Client: The target is a putative pre-16S rRNA nuclease from an Acidimicrobiales bacterium, possibly just one domain of it: MEPSEQRAGDRFAGRGLGIDLGAVRIGVALCDSNGTLATPYQTVSRSGNPNLDHQRLRALVEECDAAFVVIGVPYSLASGEIGPAAHSTLDEIEQIRRSFGEHVDVHLQDERLTSVTAEQRLTEMGIKGKRRKQLVDQIAAAVILQTWIDGETSGGSGHAHALGKG

My starting binder is this nanobody: QVQLVESGGGLVQPGGRLRLSCAASGFGFYLERYQWYRQSPGTERELVAAIMSYGSSIDYGDSVKGRFTISRDNAKTTVYLEMNSLKPEDTATYYCSATLLGRDYWGRGTQVTVSS

Folding the sequences together gives this model.
Amino acid sequence: MEPSEQRAGDRFAGRGLGIDLGAVRIGVALCDSNGTLATPYQTVSRSGNPNLDHQRLRALVEECDAAFVVIGVPYSLASGEIGPAAHSTLDEIEQIRRSFGEHVDVHLQDERLTSVTAEQRLTEMGIKGKRRKQLVDQIAAAVILQTWIDGETSGGSGHAHALGKG
Amino acid sequence: QVQLVESGGGLVQPGGRLRLSCAASGFGFYLERYQWYRQSPGTERELVAAIMSYGSSIDYGDSVKGRFTISRDNAKTTVYLEMNSLKPEDTATYYCSATLLGRDYWGRGTQVTVSS
Repeated sequence: MEPSEQRAGDRFAGRGLGIDLGAVRIGVALCDSNGTLATPYQTVSRSGNPNLDHQRLRALVEECDAAFVVIGVPYSLASGEIGPAAHSTLDEIEQIRRSFGEHVDVHLQDERLTSVTAEQRLTEMGIKGKRRKQLVDQIAAAVILQTWIDGETSGGSGHAHALGKG
Repeated sequence: QVQLVESGGGLVQPGGRLRLSCAASGFGFYLERYQWYRQSPGTERELVAAIMSYGSSIDYGDSVKGRFTISRDNAKTTVYLEMNSLKPEDTATYYCSATLLGRDYWGRGTQVTVSS
């Protein structure tokens, strides 16, 4: 009998998904409950119908038995203002959060630089052409998820409990 | 942008109960998490309870677990703290807090005093 998701020292209640809401494709990444590494998982092509796209994301959440998701937001911290692109993304995130139901924790992550990081990563790996296009969205999702995981390393205090943050 | 307004504080006898409310406005639907903190004079602010805006995760400070209950109503963008079996040690200013994209936003606080 393979052990279930229960392990000594697990950081999370279950697996997590990272989501990069691209205009043409949605990138998806995955991490295990130990919270060590986010890895590329899948790409969902935009269908033109947001409700259908969100149903596909829900299916992935259910397939992985994910306990949480982390969704990227193109938010500019330097300006302090939420621009039209960020407003549009936040509106879609609200729709997605409603579609997932109340049992899946939904976190947000600033993604302004994640595509740059993903492109740099693909260049370092020597990946180009159509394989690069196929992977970039998934790697961006993995960067989003990994950035969030790294911020949670201090026992859930990465955004709530650290001395001097509150 | 985000504005948090607490209400429901007051004076109550030991063993009594209170219900705190915190209404969020601005981008309240985008909030990731709500928290209640409290602080007495001369002490550091301490976490009382936290709840995800979407999801089932809830956390409580050790001193209030079993006595306090956090809940939310997303349709009203409001978070609640039901405080039961109140003790003099619960006397503090209670602050509502919310998180969006790594930033914490704070209310002005509401006073809770537990005294005979």

Where does it sit?

Consultant: On a site made of a helical face (target H87 to R98), strands (V73 and D105 to D110) and loops around L77, E102 and H159. The nanobody's CDR1 lies mainly along the helix, CDR2 reaches target residues 102 to 107, and CDR3 meets V73 and L108. Numbering is sequential along each chain, not an antibody scheme. All structures and outcomes here come from computed predictions, not measured affinities.

Client: Each mutation is in the nanobody, and each mutant is compared with the best design so far, the parent. What does E32W with Q35L and Y54Q do?

Consultant: The modelled interaction gets much weaker, with no reliable pose. In the parent, E32 hydrogen-bonds to the backbone of target L108, while Y54 bonds to target E94 and rests against R97, R98 and V106. Q35 has no steady contact. Losing the carboxylate and the ring probably matters, though their effects can't be separated.

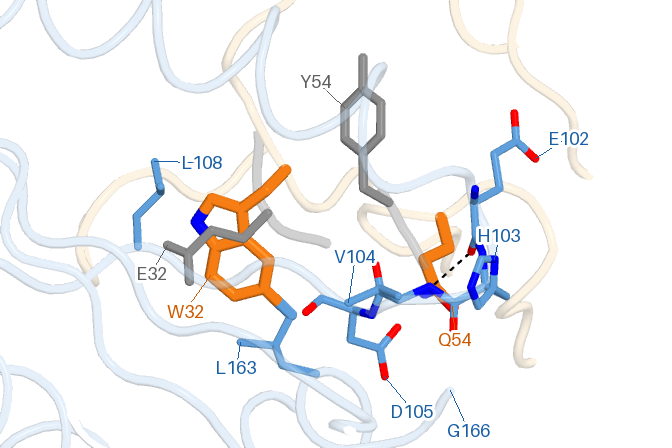
Y54Q and E32W with target E102, D105 and L108, showing old side chains in gray, new ones in orange and target residues in blue. In every panel, a dashed line is a polar contact in that particular model; the text follows the consensus of the predictions, so the two can differ.

Client: And L31K, G55S and D104K?

Consultant: Much weaker too, and the placement becomes uncertain. L31 and G55 make backbone hydrogen bonds to target R97 and E102 respectively; binder D104 has no steady partner. Lysine may be unwelcome near R97, or serine may disturb a backbone shape that glycine permits.

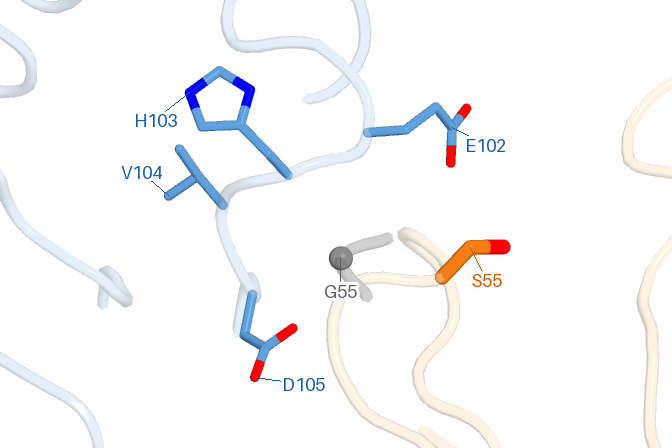
G55S overlaid on the parent's pose, with target E102 to D105.

Client: What about F29R with R103K?

Consultant: The modelled interaction gets stronger, making this the new parent. R29 keeps the backbone bond to target R97 and adds a salt bridge to D91. At 103, arginine only grazed target L77 and G80, and lysine has no steady contact. The new charge pair is the likelier cause, although the mutations arrive together.

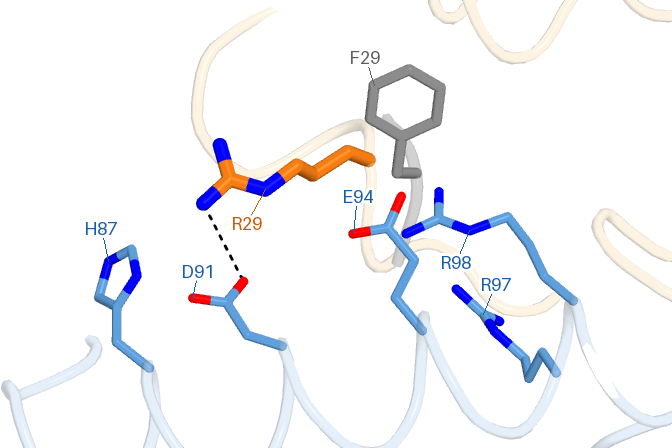
F29R with target D91, E94 and R97.

Client: How do G55Q and D59Y fare?

Consultant: They leave the modelled interaction far weaker, without a dependable pose. G55 sits lightly against target E102, V104 and D105, and D59 brushes A162 and L163. Such slight contacts explain little, though glutamine may not fit where glycine did.

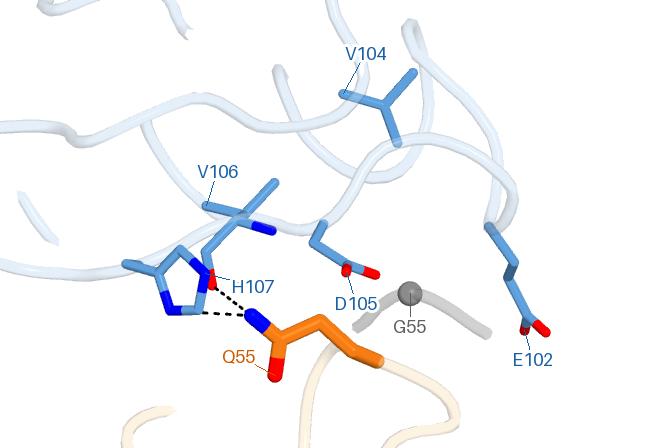
G55Q with target E102, V104 and D105.

Client: Suppose D59Y comes with Y30W.

Consultant: Again the modelled interaction weakens sharply, and no pose is trustworthy. Y30 lies against target L90 and D91 and hydrogen-bonds to D91. Tryptophan is bulkier and lacks the hydroxyl, but D59Y, shared with the previous mutant, is also a suspect.

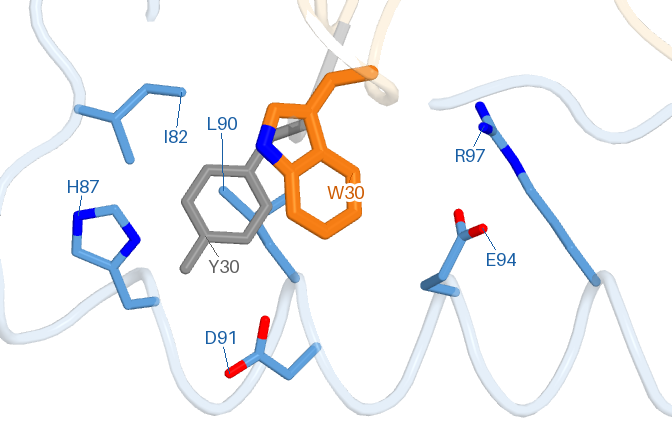
Y30W with target L90, D91 and E94.

Client: What happens with A50L and D59S?

Consultant: The modelled interaction is essentially unchanged, so the parent stays. A50 skimmed target A162, whereas leucine settles against H159; S59 just brushes L163. An added contact need not bring a gain.

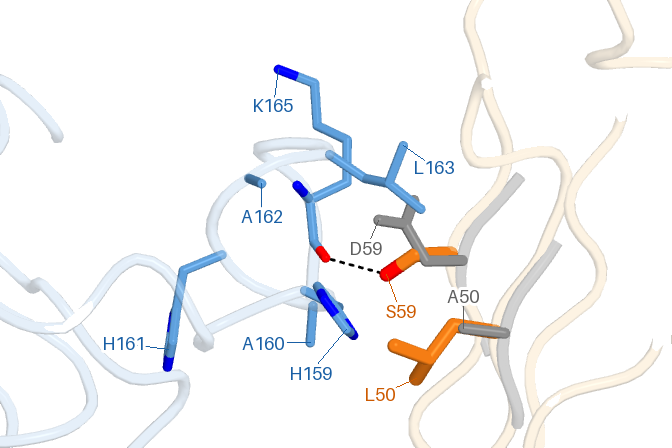
A50L and D59S with target H159, A162 and L163.

Client: And D59E, T99Y and L101I?

Consultant: This gives a stronger modelled interaction, and all three carry forward. T99 had no steady contact, but tyrosine reaches target H159. I101 retains leucine's hydrophobic contacts with target V73, L77 and L108, exchanging Q109 for D110. E59 loses its light contacts. The ring's extra reach plausibly helps, but isn't isolated.

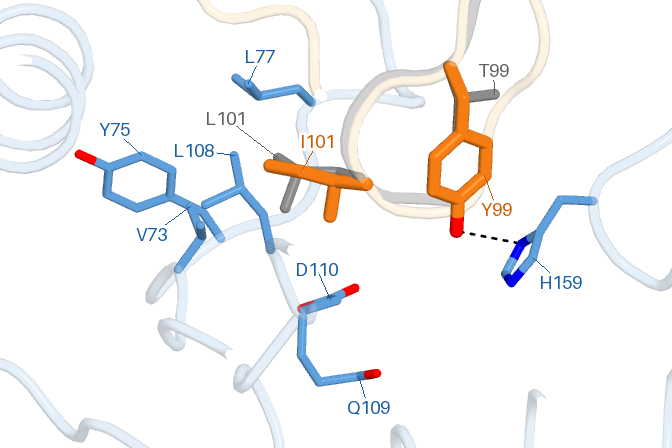
L101I and T99Y with target V73, L77, L108 and H159.

Client: What comes of Y30V with E32W?

Consultant: A much weaker modelled interaction, with no clear pose. Valine can't make Y30's side-chain bond to target D91, and tryptophan can't stand in for the carboxylate of E32, which lies against target H107 and L108. Either loss could unseat CDR1.

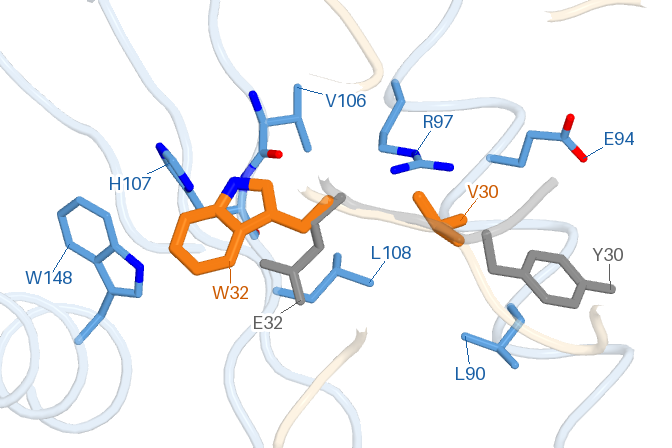
Y30V and E32W overlaid on the parent's pose, with target L90, H107 and L108.

Client: How about M52R and I101F?

Consultant: The modelled interaction becomes far weaker and the pose unreliable. M52 lies across target D105 and H107; arginine might seem a match for D105, but could spoil that packing. Phenylalanine may also be too large for I101's place among target V73, L77 and L108.

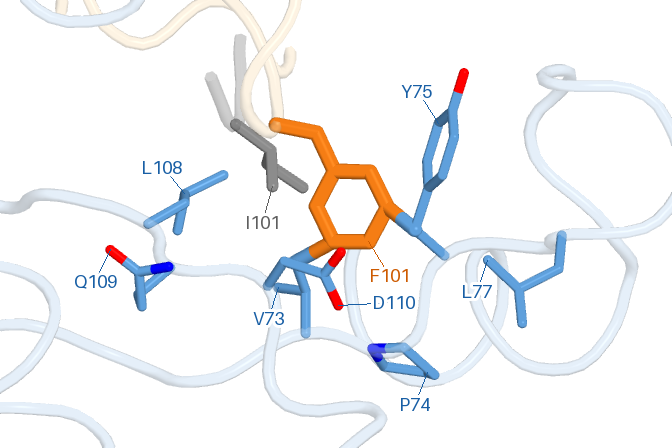
I101F with target V73, L77 and L108.

Client: And L31R, E32L and R33N together?

Consultant: Far weaker in the model, which finds no convincing placement. L31's backbone bonds to target R97, E32 bonds to L108's backbone, and R33 grazes H159. Leucine can't supply E32's side-chain bond, and arginine at 31 may be repelled by R97.

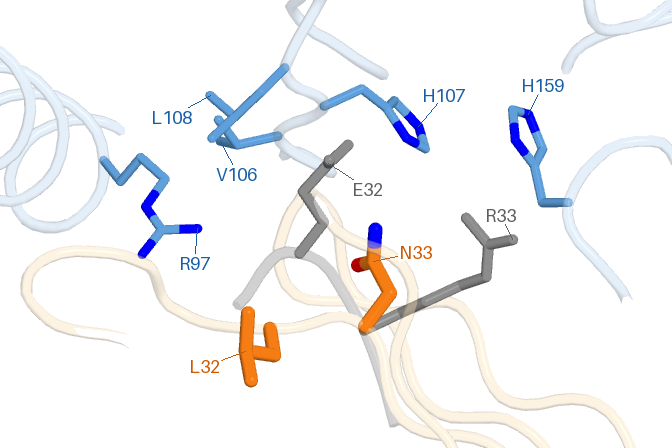
R33N and E32L overlaid on the parent's pose, with target H107, L108 and H159.

Client: What does S56P with E59D give?

Consultant: The modelled interaction strengthens, and this becomes the parent. S56's backbone bonds to target E102 and D105 give way to proline packing against H103 and V104. The restored D59 contacts target L163, and framework R72 gains a salt bridge to E102, while Y54 loses its packing against V106. Proline may stiffen CDR2 in a useful shape, though D59 could contribute.

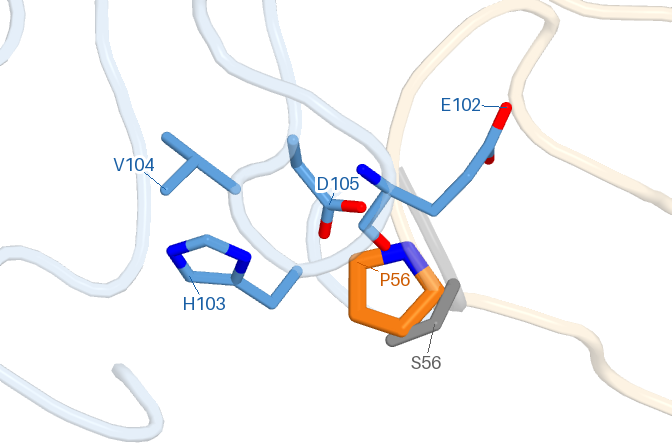
S56P with target E102, H103 and V104.

Client: And G55Y with S57L?

Consultant: The modelled interaction gets much weaker. G55 only skirted the target; tyrosine presses on E102 and D105 and bonds to V106's backbone. L57 trades serine's hydrogen bonds with target D105 for contact with L163. The nanobody shifts, and although I101 gains target Q109, R29 and L31 lose their bonds to R97, and E32 its bond to L108. Local gains seem to come at CDR1's expense.

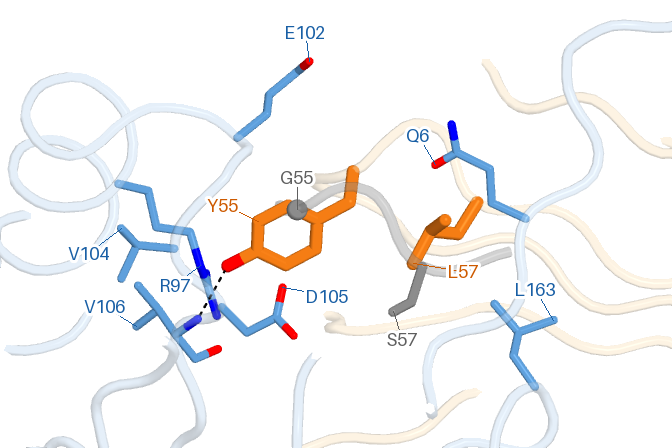
G55Y and S57L with target E102, D105, V106 and L163.

Client: What about L31K, S53G and Y105H?

Consultant: These weaken the modelled interaction greatly, leaving the pose undetermined. S53 and binder Y105 only graze target R97 and L77 respectively. Every mutant with a positive charge at 31 has fared this way, consistent with repulsion from R97, though each had other mutations.

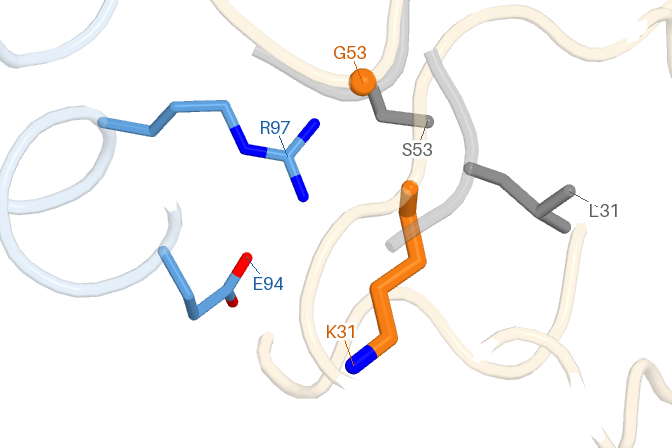
L31K and S53G overlaid on the parent's pose, with target E94 and R97.

Client: How does R33D with Y99G compare?

Consultant: Its modelled interaction is much weaker, with no settled pose. In this parent, R33 bonds to the backbone of target G158 and lies along H159 and L163, while Y99 also contacts G158. Shortening both probably releases that loop.

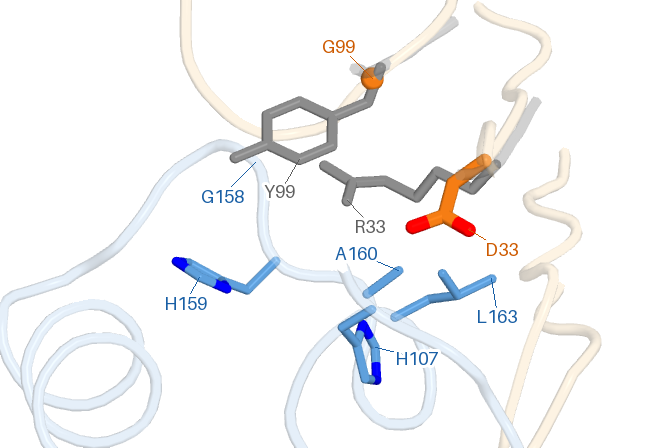
R33D and Y99G overlaid on the parent's pose, with target G158, H159 and L163.

Client: And E32W, Y54H and Y105N?

Consultant: The modelled interaction is far weaker here as well, and no pose is credible. E32's carboxylate, which bonds to target L108, is gone, and histidine may be too short to match Y54's bond to E94. Binder Y105 offered only a glancing contact with target L77.

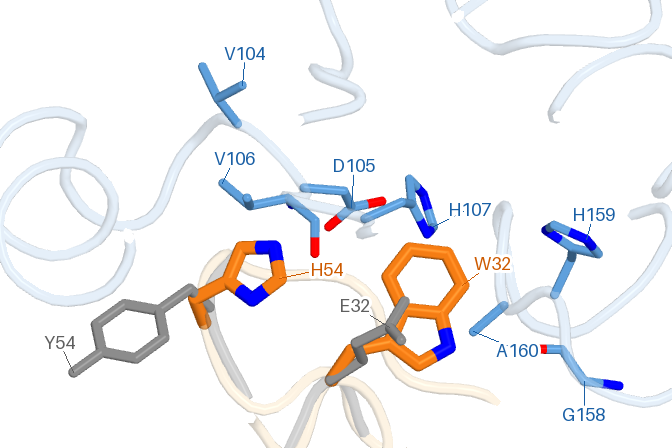
Y54H and E32W overlaid on the parent's pose, with target D105, V106 and H107.

Client: What of E32M, P56Y and L100V?

Consultant: The modelled interaction weakens heavily, and the placement is doubtful. Methionine approximates E32's length but is a poor hydrogen-bond partner for target L108. Tyrosine replaces the compact proline beside target H103 and V104, and valine shortens a side chain that rests on L77. Any could contribute.

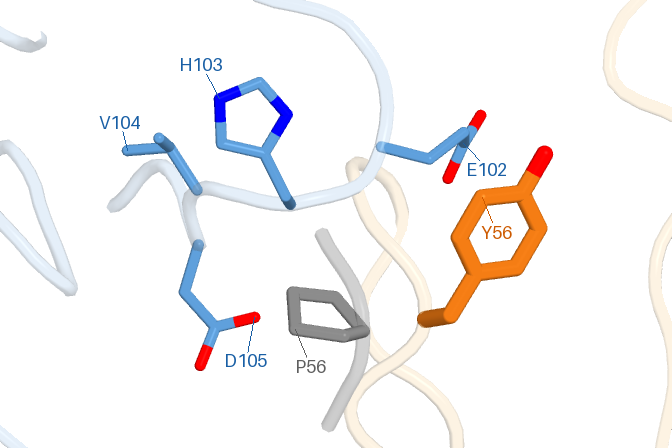
P56Y overlaid on the parent's pose, with target H103 and V104.

Client: And S53T with I101L?

Consultant: The modelled interaction holds about level, so the parent stands. T53 grazes target R97 as serine did. L101 keeps target V73 and L108, swapping L77 and D110 for Y75 and Q109. Y54 trades packing on target R98 for V106, and L100 loses L77. Both isomers seem to suit 101, which hints that L101I was not the main source of the earlier gain.

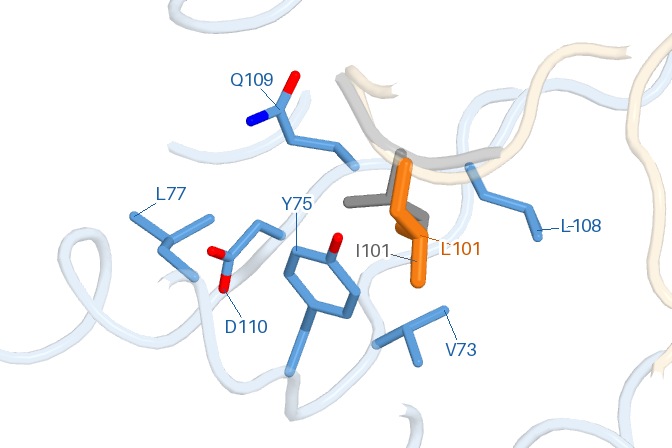
I101L with target V73, Y75, L77 and L108.

Client: What do Y30L and E32L do?

Consultant: They make the modelled interaction much weaker, with no reliable pose. Leucines could still offer packing, but neither can replace the side-chain hydrogen bonds to target D91 and L108. Hydrophobic surface alone appears insufficient here.

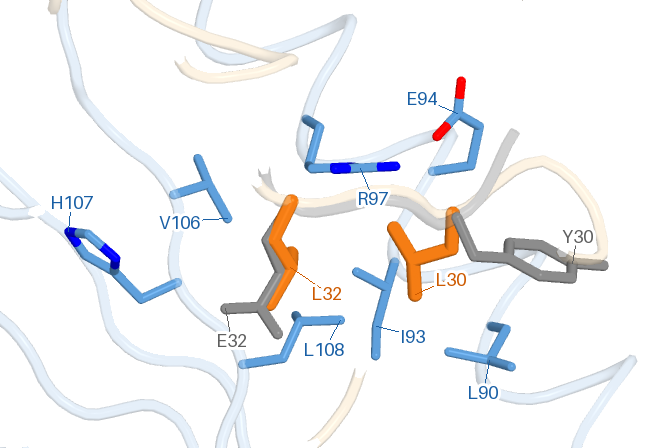
Y30L and E32L overlaid on the parent's pose, with target L90, H107 and L108.

Client: Which design comes out best overall?

Consultant: The one carrying F29R, S56P, T99Y, L101I and R103K, with position 59 back at aspartate. Its predicted interface is confident, and its modelled interaction is much stronger than the starting design's. Its sequence is: QVQLVESGGGLVQPGGRLRLSCAASGFGRYLERYQWYRQSPGTERELVAAIMSYGPSIDYGDSVKGRFTISRDNAKTTVYLEMNSLKPEDTATYYCSAYLIGKDYWGRGTQVTVSS

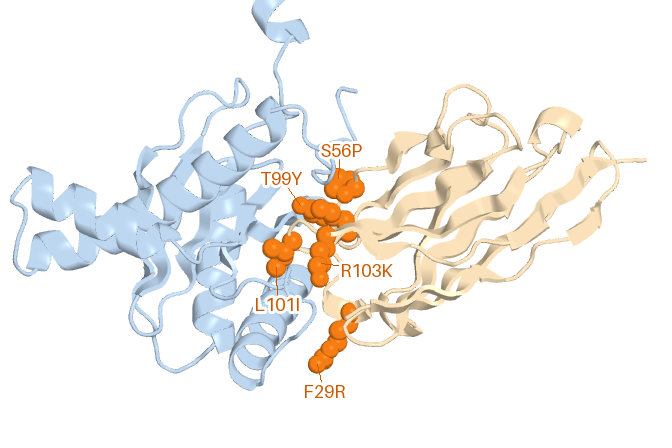
The final complex, with the target in pale blue, the binder in pale orange and side chains that differ from the start as orange spheres.

Client: So what does this target want from a binder?

Consultant: The predictions favor polar anchors supported by well-sized packing. Along the helix, that means arginine at 29 and tyrosine at 30 for target D91, and tyrosine at 54 for E94 and R97. Along the strands, they favor glutamate at 32 for target L108's backbone, methionine at 52 and serine at 57 for D105, and isoleucine or leucine at 101 against V73 and L108. Glycine at 55 and proline at 56 suit the target loop around E102, while arginine at 33 and tyrosine at 99 cover the one around G158.

They disfavor hydrophobic replacements for E32, losing either tyrosine at 30 or 54, positive charge at 31, any of the larger residues tried at 55, and aromatic bulk at 59 or 101. Because the mutations always came in groups, these preferences are inferences, firmest where a pattern recurs, as at 30, 32 and 55.